The target is a DUF4806 domain-containing protein from Clupeocephala.

Target sequence: MLNLVLKQQAPPLAVSLLEPPAGADFPLKTNEDVDSMNEKLSDSAFMSGVVAMVGDIGGTSLDDATRRMMPYLLSNDLAVQFNLHGRHSKRKFREMRLYDVIYGGLKKNALTQETNHKDAEKALSKWFTGARARGGKRVRPQTQLLQLDDAPTQ

Starting minibinder sequence: MSLYKYVIIQLFRMYEAYGKKFKEFEPLYKKLQRLSEIFENNGGKFSKEERKEFLKFLREYAQAFENAGSSKGQYYYAKADYYEDLLVKLNQ

Computed backbone of the complex, before any changes:
């Protein structure tokens, strides 16, 4: 009973859980999903809703927030097809409105709000570089960092 | 409001929003209720041992959201994983 009373009395100061806007199904799994989302994000109201939702995922630092937000946006199989600047025949993330989602999310987080574009770009470039090596959703267990001579270079 | 109190409130809200749809969450919800009662009975705090128990529970809770899948499962997994890290870092 006490737990139900506390739950019912959750103070107005408690941050409400945000729900994704209609049509914001993440993670994106295909290049068609990315192209469709990029068009939807041209709408400022939709962009603002996605920024708020993704930014609310949180993170204690720029790198931490990037590692939490990016796997939610892009499936692992899709993420390995990108890098920040589109080098080596990969898709250029920096030109997409998804970049503005990440950047906006970082600016809404009090622990990362001082991030500038240079810093965000560096963190994202690092994240994409690691996406192939991770193979998974995030780096929580230590990733084996010993690179074999025949590992692909990106 | 203490950080543990804030997190406990959010975990209840995540259950209501999504977790309650899955039978696998029923024992987790009962454990959340018990931990919340302990917290309140202690005057809004956990002992060292109780903090360890809560963090272990929070990891299990996060995993259950990931296993539930879909866009919502991944979203609430990300939030629960962040809360675990936040509590670990701020208890240092």

All structures and binding outcomes here come from computation, and none has been measured.

## Step 1: Met14Gly

The starting design is the first template. Its Met14, in helix 1, rests against target Leu17 and changes to glycine. Predicted binding is much weaker, so the template stays. The variant cannot be placed reliably on the target. Glycine removes the hydrophobic side chain and may also loosen the helix.

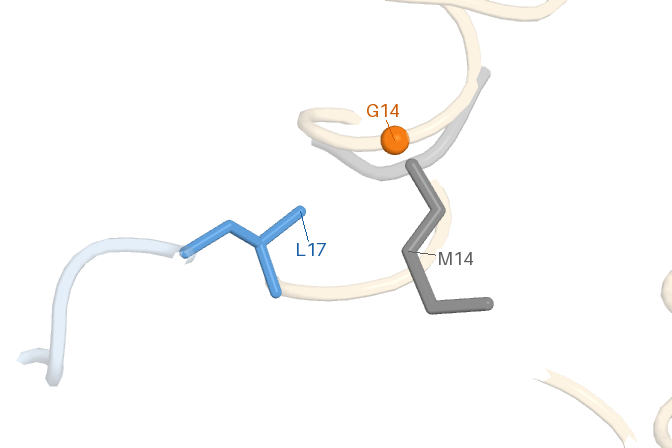
Met14Gly is overlaid on the template's pose near target Leu17, with the old side chain gray, the new residue orange and target residues blue. Only one of the repeated predictions is pictured each time, with dashes for its possible hydrogen bonds; the discussion ignores those that don't recur across predictions.

## Step 2: Tyr75Leu

Binder Tyr75, in helix 4, lies against target Met53, Ile57 and Tyr72 and hydrogen-bonds to the Met53 backbone. With leucine the modelled interaction gets much stronger, and this becomes the template. The binder shifts, and Leu75 keeps those packing partners while reaching target Glu19 and Pro20. A smaller aliphatic group probably fits this largely hydrophobic patch better, outweighing the lost hydrogen bond.

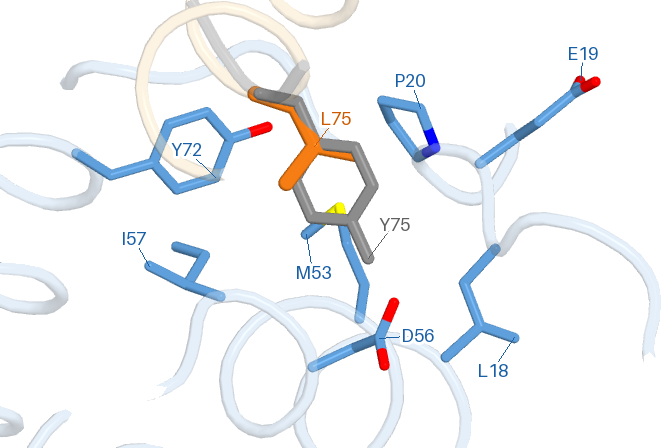
Tyr75Leu is shown among target Glu19, Pro20, Met53, Ile57 and Tyr72.

## Step 3: Tyr82Asp/Glu84Asp

In helix 4, binder Tyr82 covers target Gly58, Gly59, Thr60 and Arg68, while binder Glu84 forms a salt bridge with target Arg140. The pair is predicted to be strongly deleterious and is dropped. No reliable pose emerges. Losing the ring over the glycine loop is a plausible cause, though the changes are not separated.

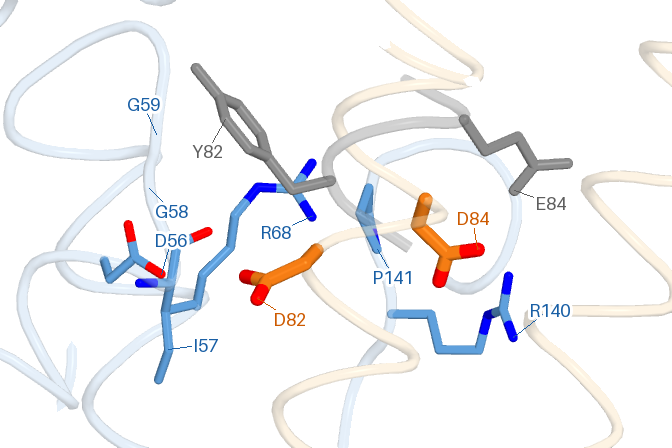
Tyr82Asp/Glu84Asp is overlaid on the template's pose near target Gly58, Gly59, Arg68 and Arg140.

## Step 4: Arg13Leu/Ala17Ser

In helix 1, binder Arg13 touches target Leu17 and hydrogen-bonds to the Val15 backbone; binder Ala17 only grazes target Leu17 and Glu19. Predicted binding is stronger, and both changes are kept. Leu13 sits against target Ser16 and Leu17, Ser17 hydrogen-bonds to target Glu19, and binder Gln10 gains a bond to the target Ser16 backbone. Either the nonpolar packing or the new polar contacts could be responsible.

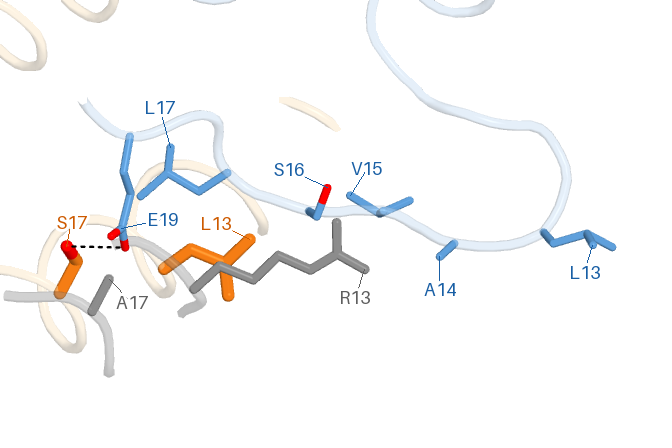
Arg13Leu/Ala17Ser is shown beside target Val15, Ser16, Leu17 and Glu19.

## Step 5: Arg59Gln/Leu90Asp

Binder Arg59, in helix 3, touches the like-charged target Arg140, and binder Leu90, in helix 4, touches target Leu2. The pair is predicted to be neutral, leaving the template unchanged. Neither new residue holds a contact. These sites may matter little, or relieved repulsion may offset lost packing.

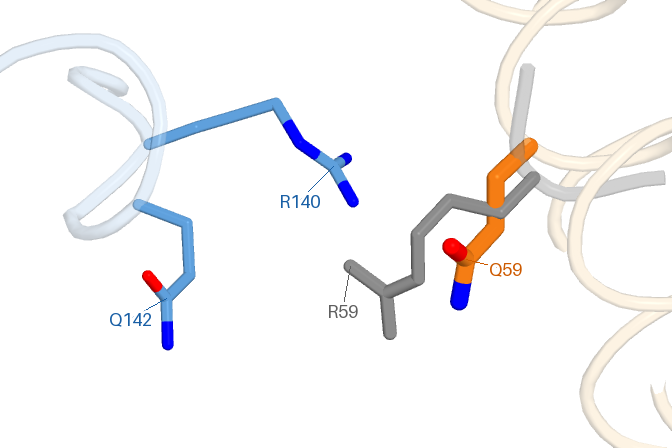
Arg59Gln is shown near target Arg140 and Gln142.

## Step 6: Leu3Tyr/Tyr6Gln/Lys79Ala

In helix 1, binder Leu3 and Tyr6 touch target Leu6, with Tyr6 also reaching target Ala10. In helix 4, binder Lys79 forms a salt bridge with target Asp56. The modelled interaction gets much weaker, and the set is discarded. In a shifted pose, Tyr3 and Gln6 both reach target Leu13, but Ala79 has little contact and binder Met14 leaves target Leu17. That loss and the missing salt bridge may outweigh the gains.

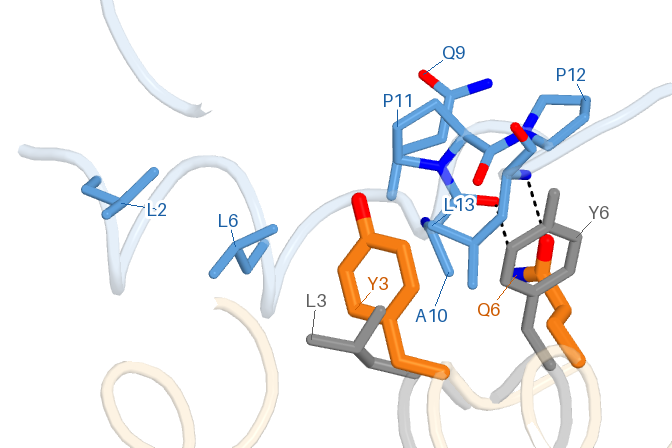
Leu3Tyr and Tyr6Gln are shown with target Leu6, Ala10, Pro11 and Leu13.

## Step 7: Lys5Glu/Ser71Asn/Gln74Leu

Binder Lys5, in helix 1, has no lasting contact. In helix 4, Ser71 hydrogen-bonds to target Tyr72 and the Ala24 and Phe26 backbones, while Gln74 touches target Tyr72 and bonds to Arg138. The set is predicted to be beneficial and enters the template.

The pose shifts. Asn71 retains bonds to target Ala24 and Tyr72 and nestles against Pro20, Asp25 and Phe26. Leu74 meets target Pro27, and Glu5 remains unengaged. A closer fit to this loop is a likely reason, but no single change can be credited.

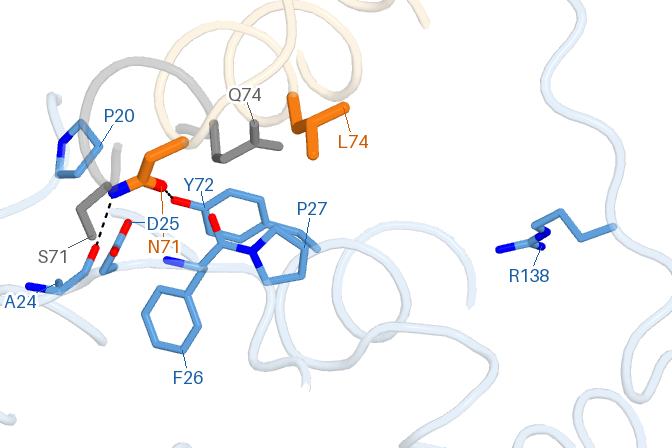
Ser71Asn and Gln74Leu are shown with target Pro20, Ala24 through Pro27, Tyr72 and Arg138.

## Step 8: Leu3Val

Binder Leu3 now has no stable target contact. Predicted binding is about the same with valine, and the template stays. Val3 is equally unengaged, which probably explains the tolerance. Binder Tyr82 loses its contacts with the target Gly59 backbone and Thr60 at no evident cost.

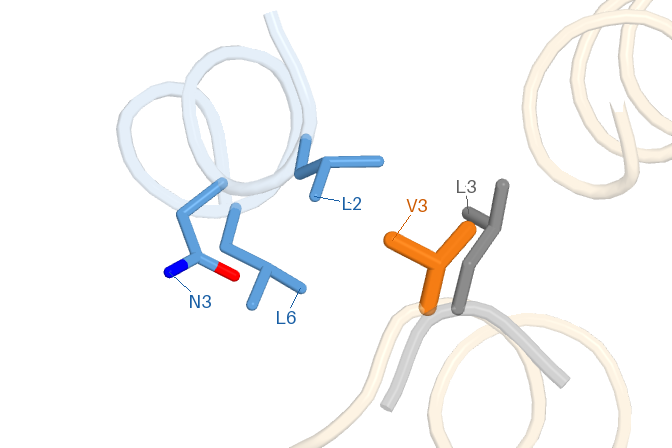
Leu3Val is shown near target Leu2, Asn3 and Leu6.

## Step 9: Ile9Met/Leu13Ile/Ser17Ala

Along binder helix 1, Ile9 touches target Val15, Leu13 touches target Ser16 and Leu17, and Ser17 bonds to target Glu19. Predicted binding is much weaker, so none is kept. The binder moves, Met9 disengages, and Ile13 and Ala17 only brush the target. Helix 1 seems to lose its hold on the loop, though each change's share is unknown.

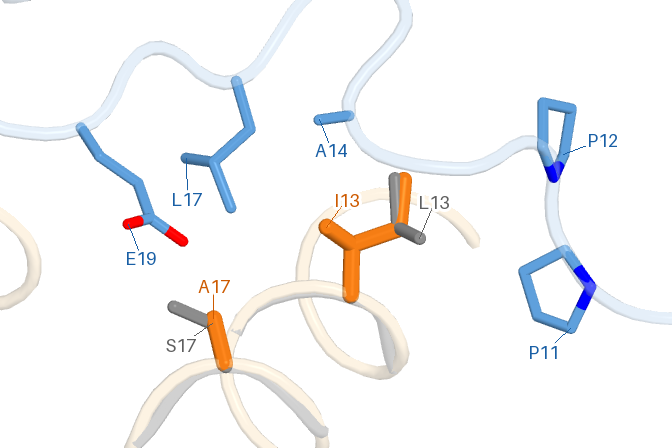
Leu13Ile and Ser17Ala are shown near target Ala14, Leu17 and Glu19, with the old binder overlaid on the new pose.

## Step 10: Gln10Leu

Binder Gln10, in helix 1, hydrogen-bonds to the target Ser16 backbone. Leucine is predicted to be neutral and is not adopted. The pose shifts, bringing binder Leu10, Leu13 and Tyr76 onto target Leu18, while helix 1 loses contacts with target Leu17 and Glu19. The gains and losses appear to balance.

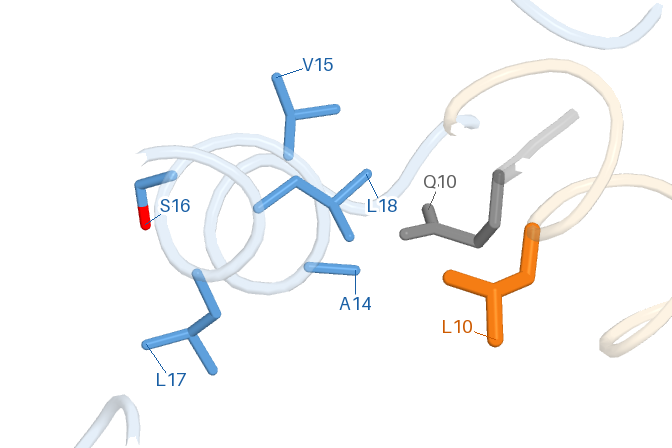
Gln10Leu is shown beside target Ser16, Leu17 and Leu18.

## Step 11: Leu3Val/Gln63Met

Neither binder Leu3 nor Gln63, in helix 3, holds a target contact. The modelled interaction is essentially unchanged, and the template stands. Val3 now touches target Leu6, while Met63 stays unengaged. This peripheral packing seems to add little.

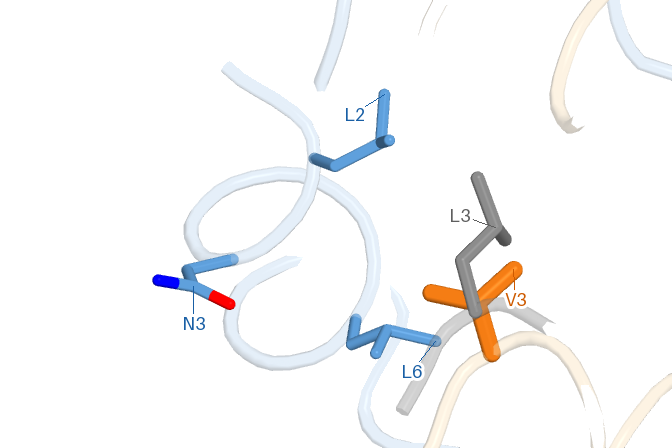
Leu3Val is shown with target Leu2, Asn3 and Leu6.

## Step 12: Tyr6Phe/Leu75Ile

Binder Tyr6 skims target Val15, while binder Leu75 sits among target Pro20, Met53, Ile57 and Tyr72. The pair is predicted to be strongly deleterious and is dropped. Phe6 has no lasting contact, and Ile75 no longer reaches Pro20. Isoleucine's branch near the backbone may fit the patch poorly, although Phe6 could contribute.

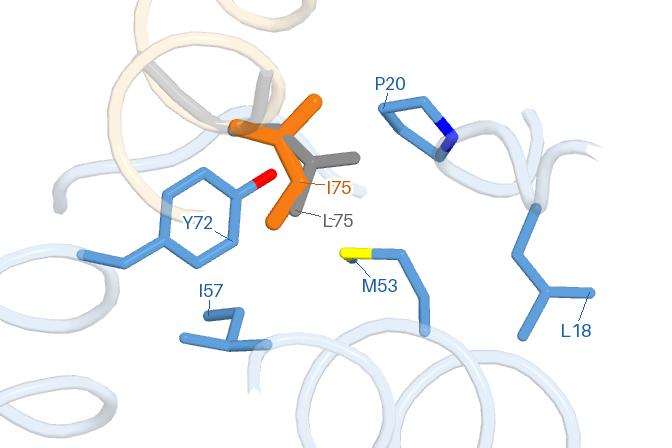
Leu75Ile is shown among target Pro20, Met53, Ile57 and Tyr72.

## Step 13: Tyr6Ile/Leu13Glu

Binder Tyr6 lightly touches target Val15, and binder Leu13 rests on target Ser16 and Leu17. Predicted binding is weaker, so the template stays. In a shifted pose, Ile6 meets target Gln9, and Glu13 touches target Leu17 and bonds to its backbone. Binder Gln10 loses its hydrogen bond. A charge beside Leu17 may be unfavorable, but that change is not isolated.

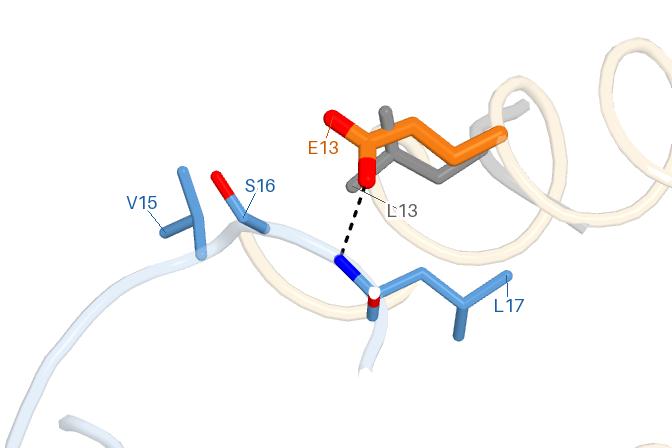
Leu13Glu is shown beside target Val15, Ser16 and Leu17.

## Step 14: Lys72Gln

Binder Lys72, in helix 4, forms a salt bridge with target Glu19 and leans on Pro20. The modelled interaction gets weaker, and lysine is retained. Gln72 still touches Pro20 but cannot form the salt bridge, suggesting that the positive charge matters.

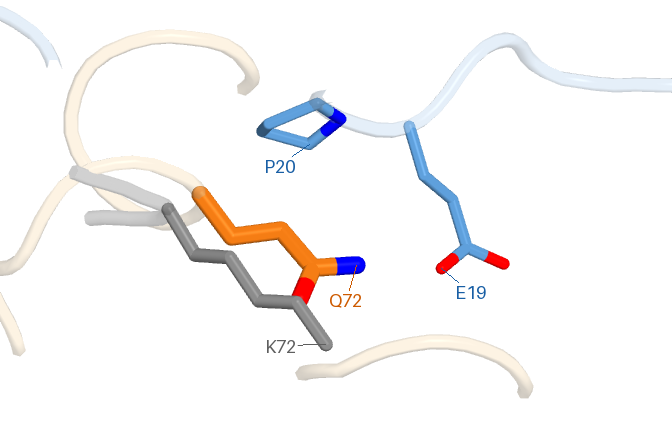
Lys72Gln is shown with target Glu19 and Pro20.

## Step 15: Ile9Met/Gln10Asn

Binder Ile9 touches target Val15, and binder Gln10 bonds to the target Ser16 backbone. The pair is predicted to be deleterious and is not kept. As the pose shifts, Met9 reaches target Leu13 and Val15, Asn10 holds no contact, and binder Met14 leaves target Leu17. Unlike leucine in step 10, the shorter amide may give up the bond without compensating packing; Met9 could also be responsible.

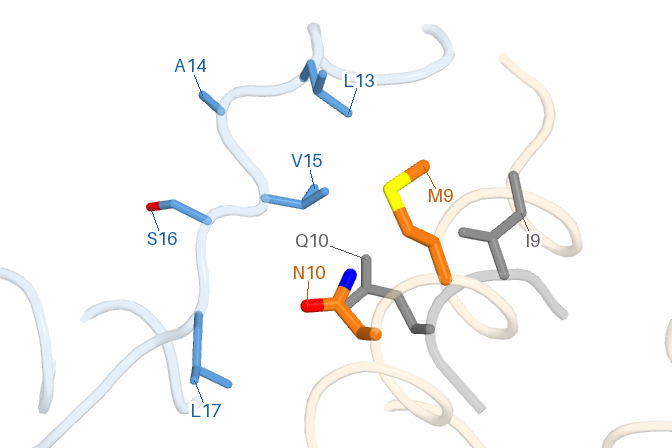
Ile9Met/Gln10Asn is shown along target Leu13 through Leu17.

## Step 16: Glu66Lys/Tyr82Asn

Binder Glu66, in helix 3, has no persistent contact. Binder Tyr82 covers target Gly58 through Thr60 and Arg68, and bonds to the Gly59 backbone. Predicted binding is much weaker, and both changes are discarded. The variant has no dependable pose. As in step 3, loss of the ring is the likely cause, though again it is not tested alone.

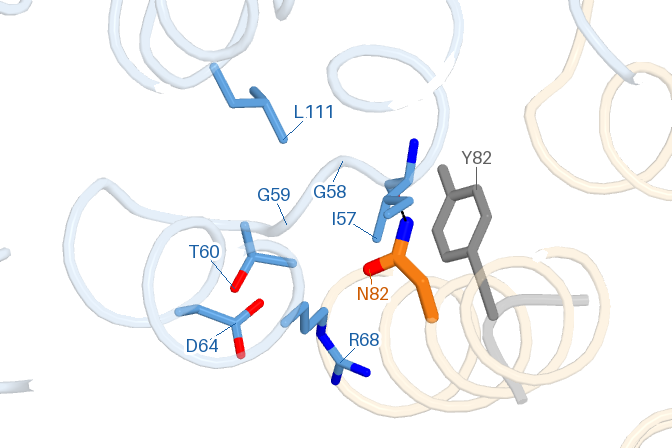
Tyr82Asn is overlaid on the template's pose near target Gly58, Gly59, Thr60 and Arg68.

## Step 17: Asn71Gln

Binder Asn71 fits against target Pro20, Asp25 and Phe26 and bonds to Tyr72 and the Ala24 backbone. With glutamine the modelled interaction gets much weaker, so asparagine stays. Gln71 keeps these contacts and adds a bond to the target Phe26 backbone, so its own contacts do not explain the outcome. The extra length may disturb helix 4, where Lys72 loses target Pro20 and Ala78 loses target Ile57.

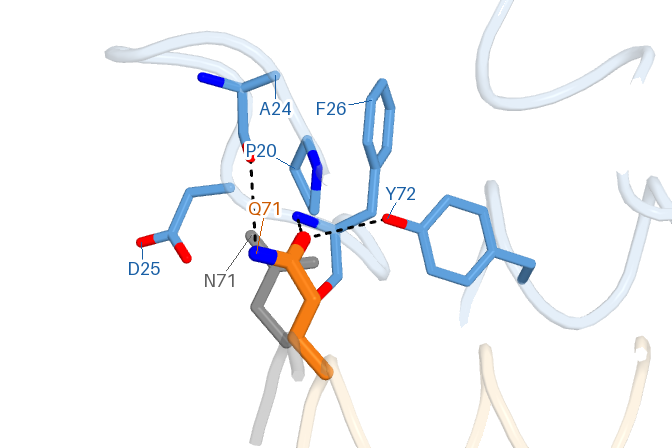
Asn71Gln is shown among target Pro20, Ala24, Asp25, Phe26 and Tyr72.

## The final design

The best design is the template from step 7, carrying Lys5Glu/Arg13Leu/Ala17Ser/Ser71Asn/Gln74Leu/Tyr75Leu. Its predicted binding is much stronger than that of the starting design.

Final sequence: MSLYEYVIIQLFLMYESYGKKFKEFEPLYKKLQRLSEIFENNGGKFSKEERKEFLKFLREYAQAFENAGSNKGLLYYAKADYYEDLLVKLNQ

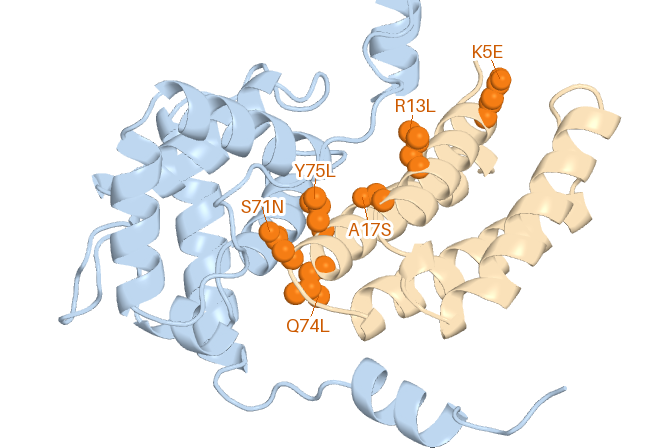
The final complex is shown with the target pale blue, the binder pale orange and the side chains that differ from the start as orange spheres.

## What this target wants from a binder

The predictions favor an interface carried mainly by binder helix 4. The clearest preferences, each from a single change, are leucine at 75 for target Pro20, Met53, Ile57 and Tyr72, a positive lysine at 72 for target Glu19, and asparagine over glutamine at 71. Combined changes also suggest tyrosine at 82 over the target's glycine loop, lysine at 79 for target Asp56, and leucine at 74 for target Pro27.

On binder helix 1, the predictions favor hydrophobic Met14 and, less certainly, Leu13 against target Leu17, supported by Ile9 at target Val15 and Ser17 at target Glu19. Position 10 accepts glutamine or leucine, and positions 3, 59, 63 and 90 tolerate some variation.

They argue against glycine at binder position 14, tyrosine at 75, and glutamine at 71 or 72. Small polar residues at 82, isoleucine at 75, and charged or beta-branched residues at 13 are probably also best avoided, although each was compared only alongside other changes.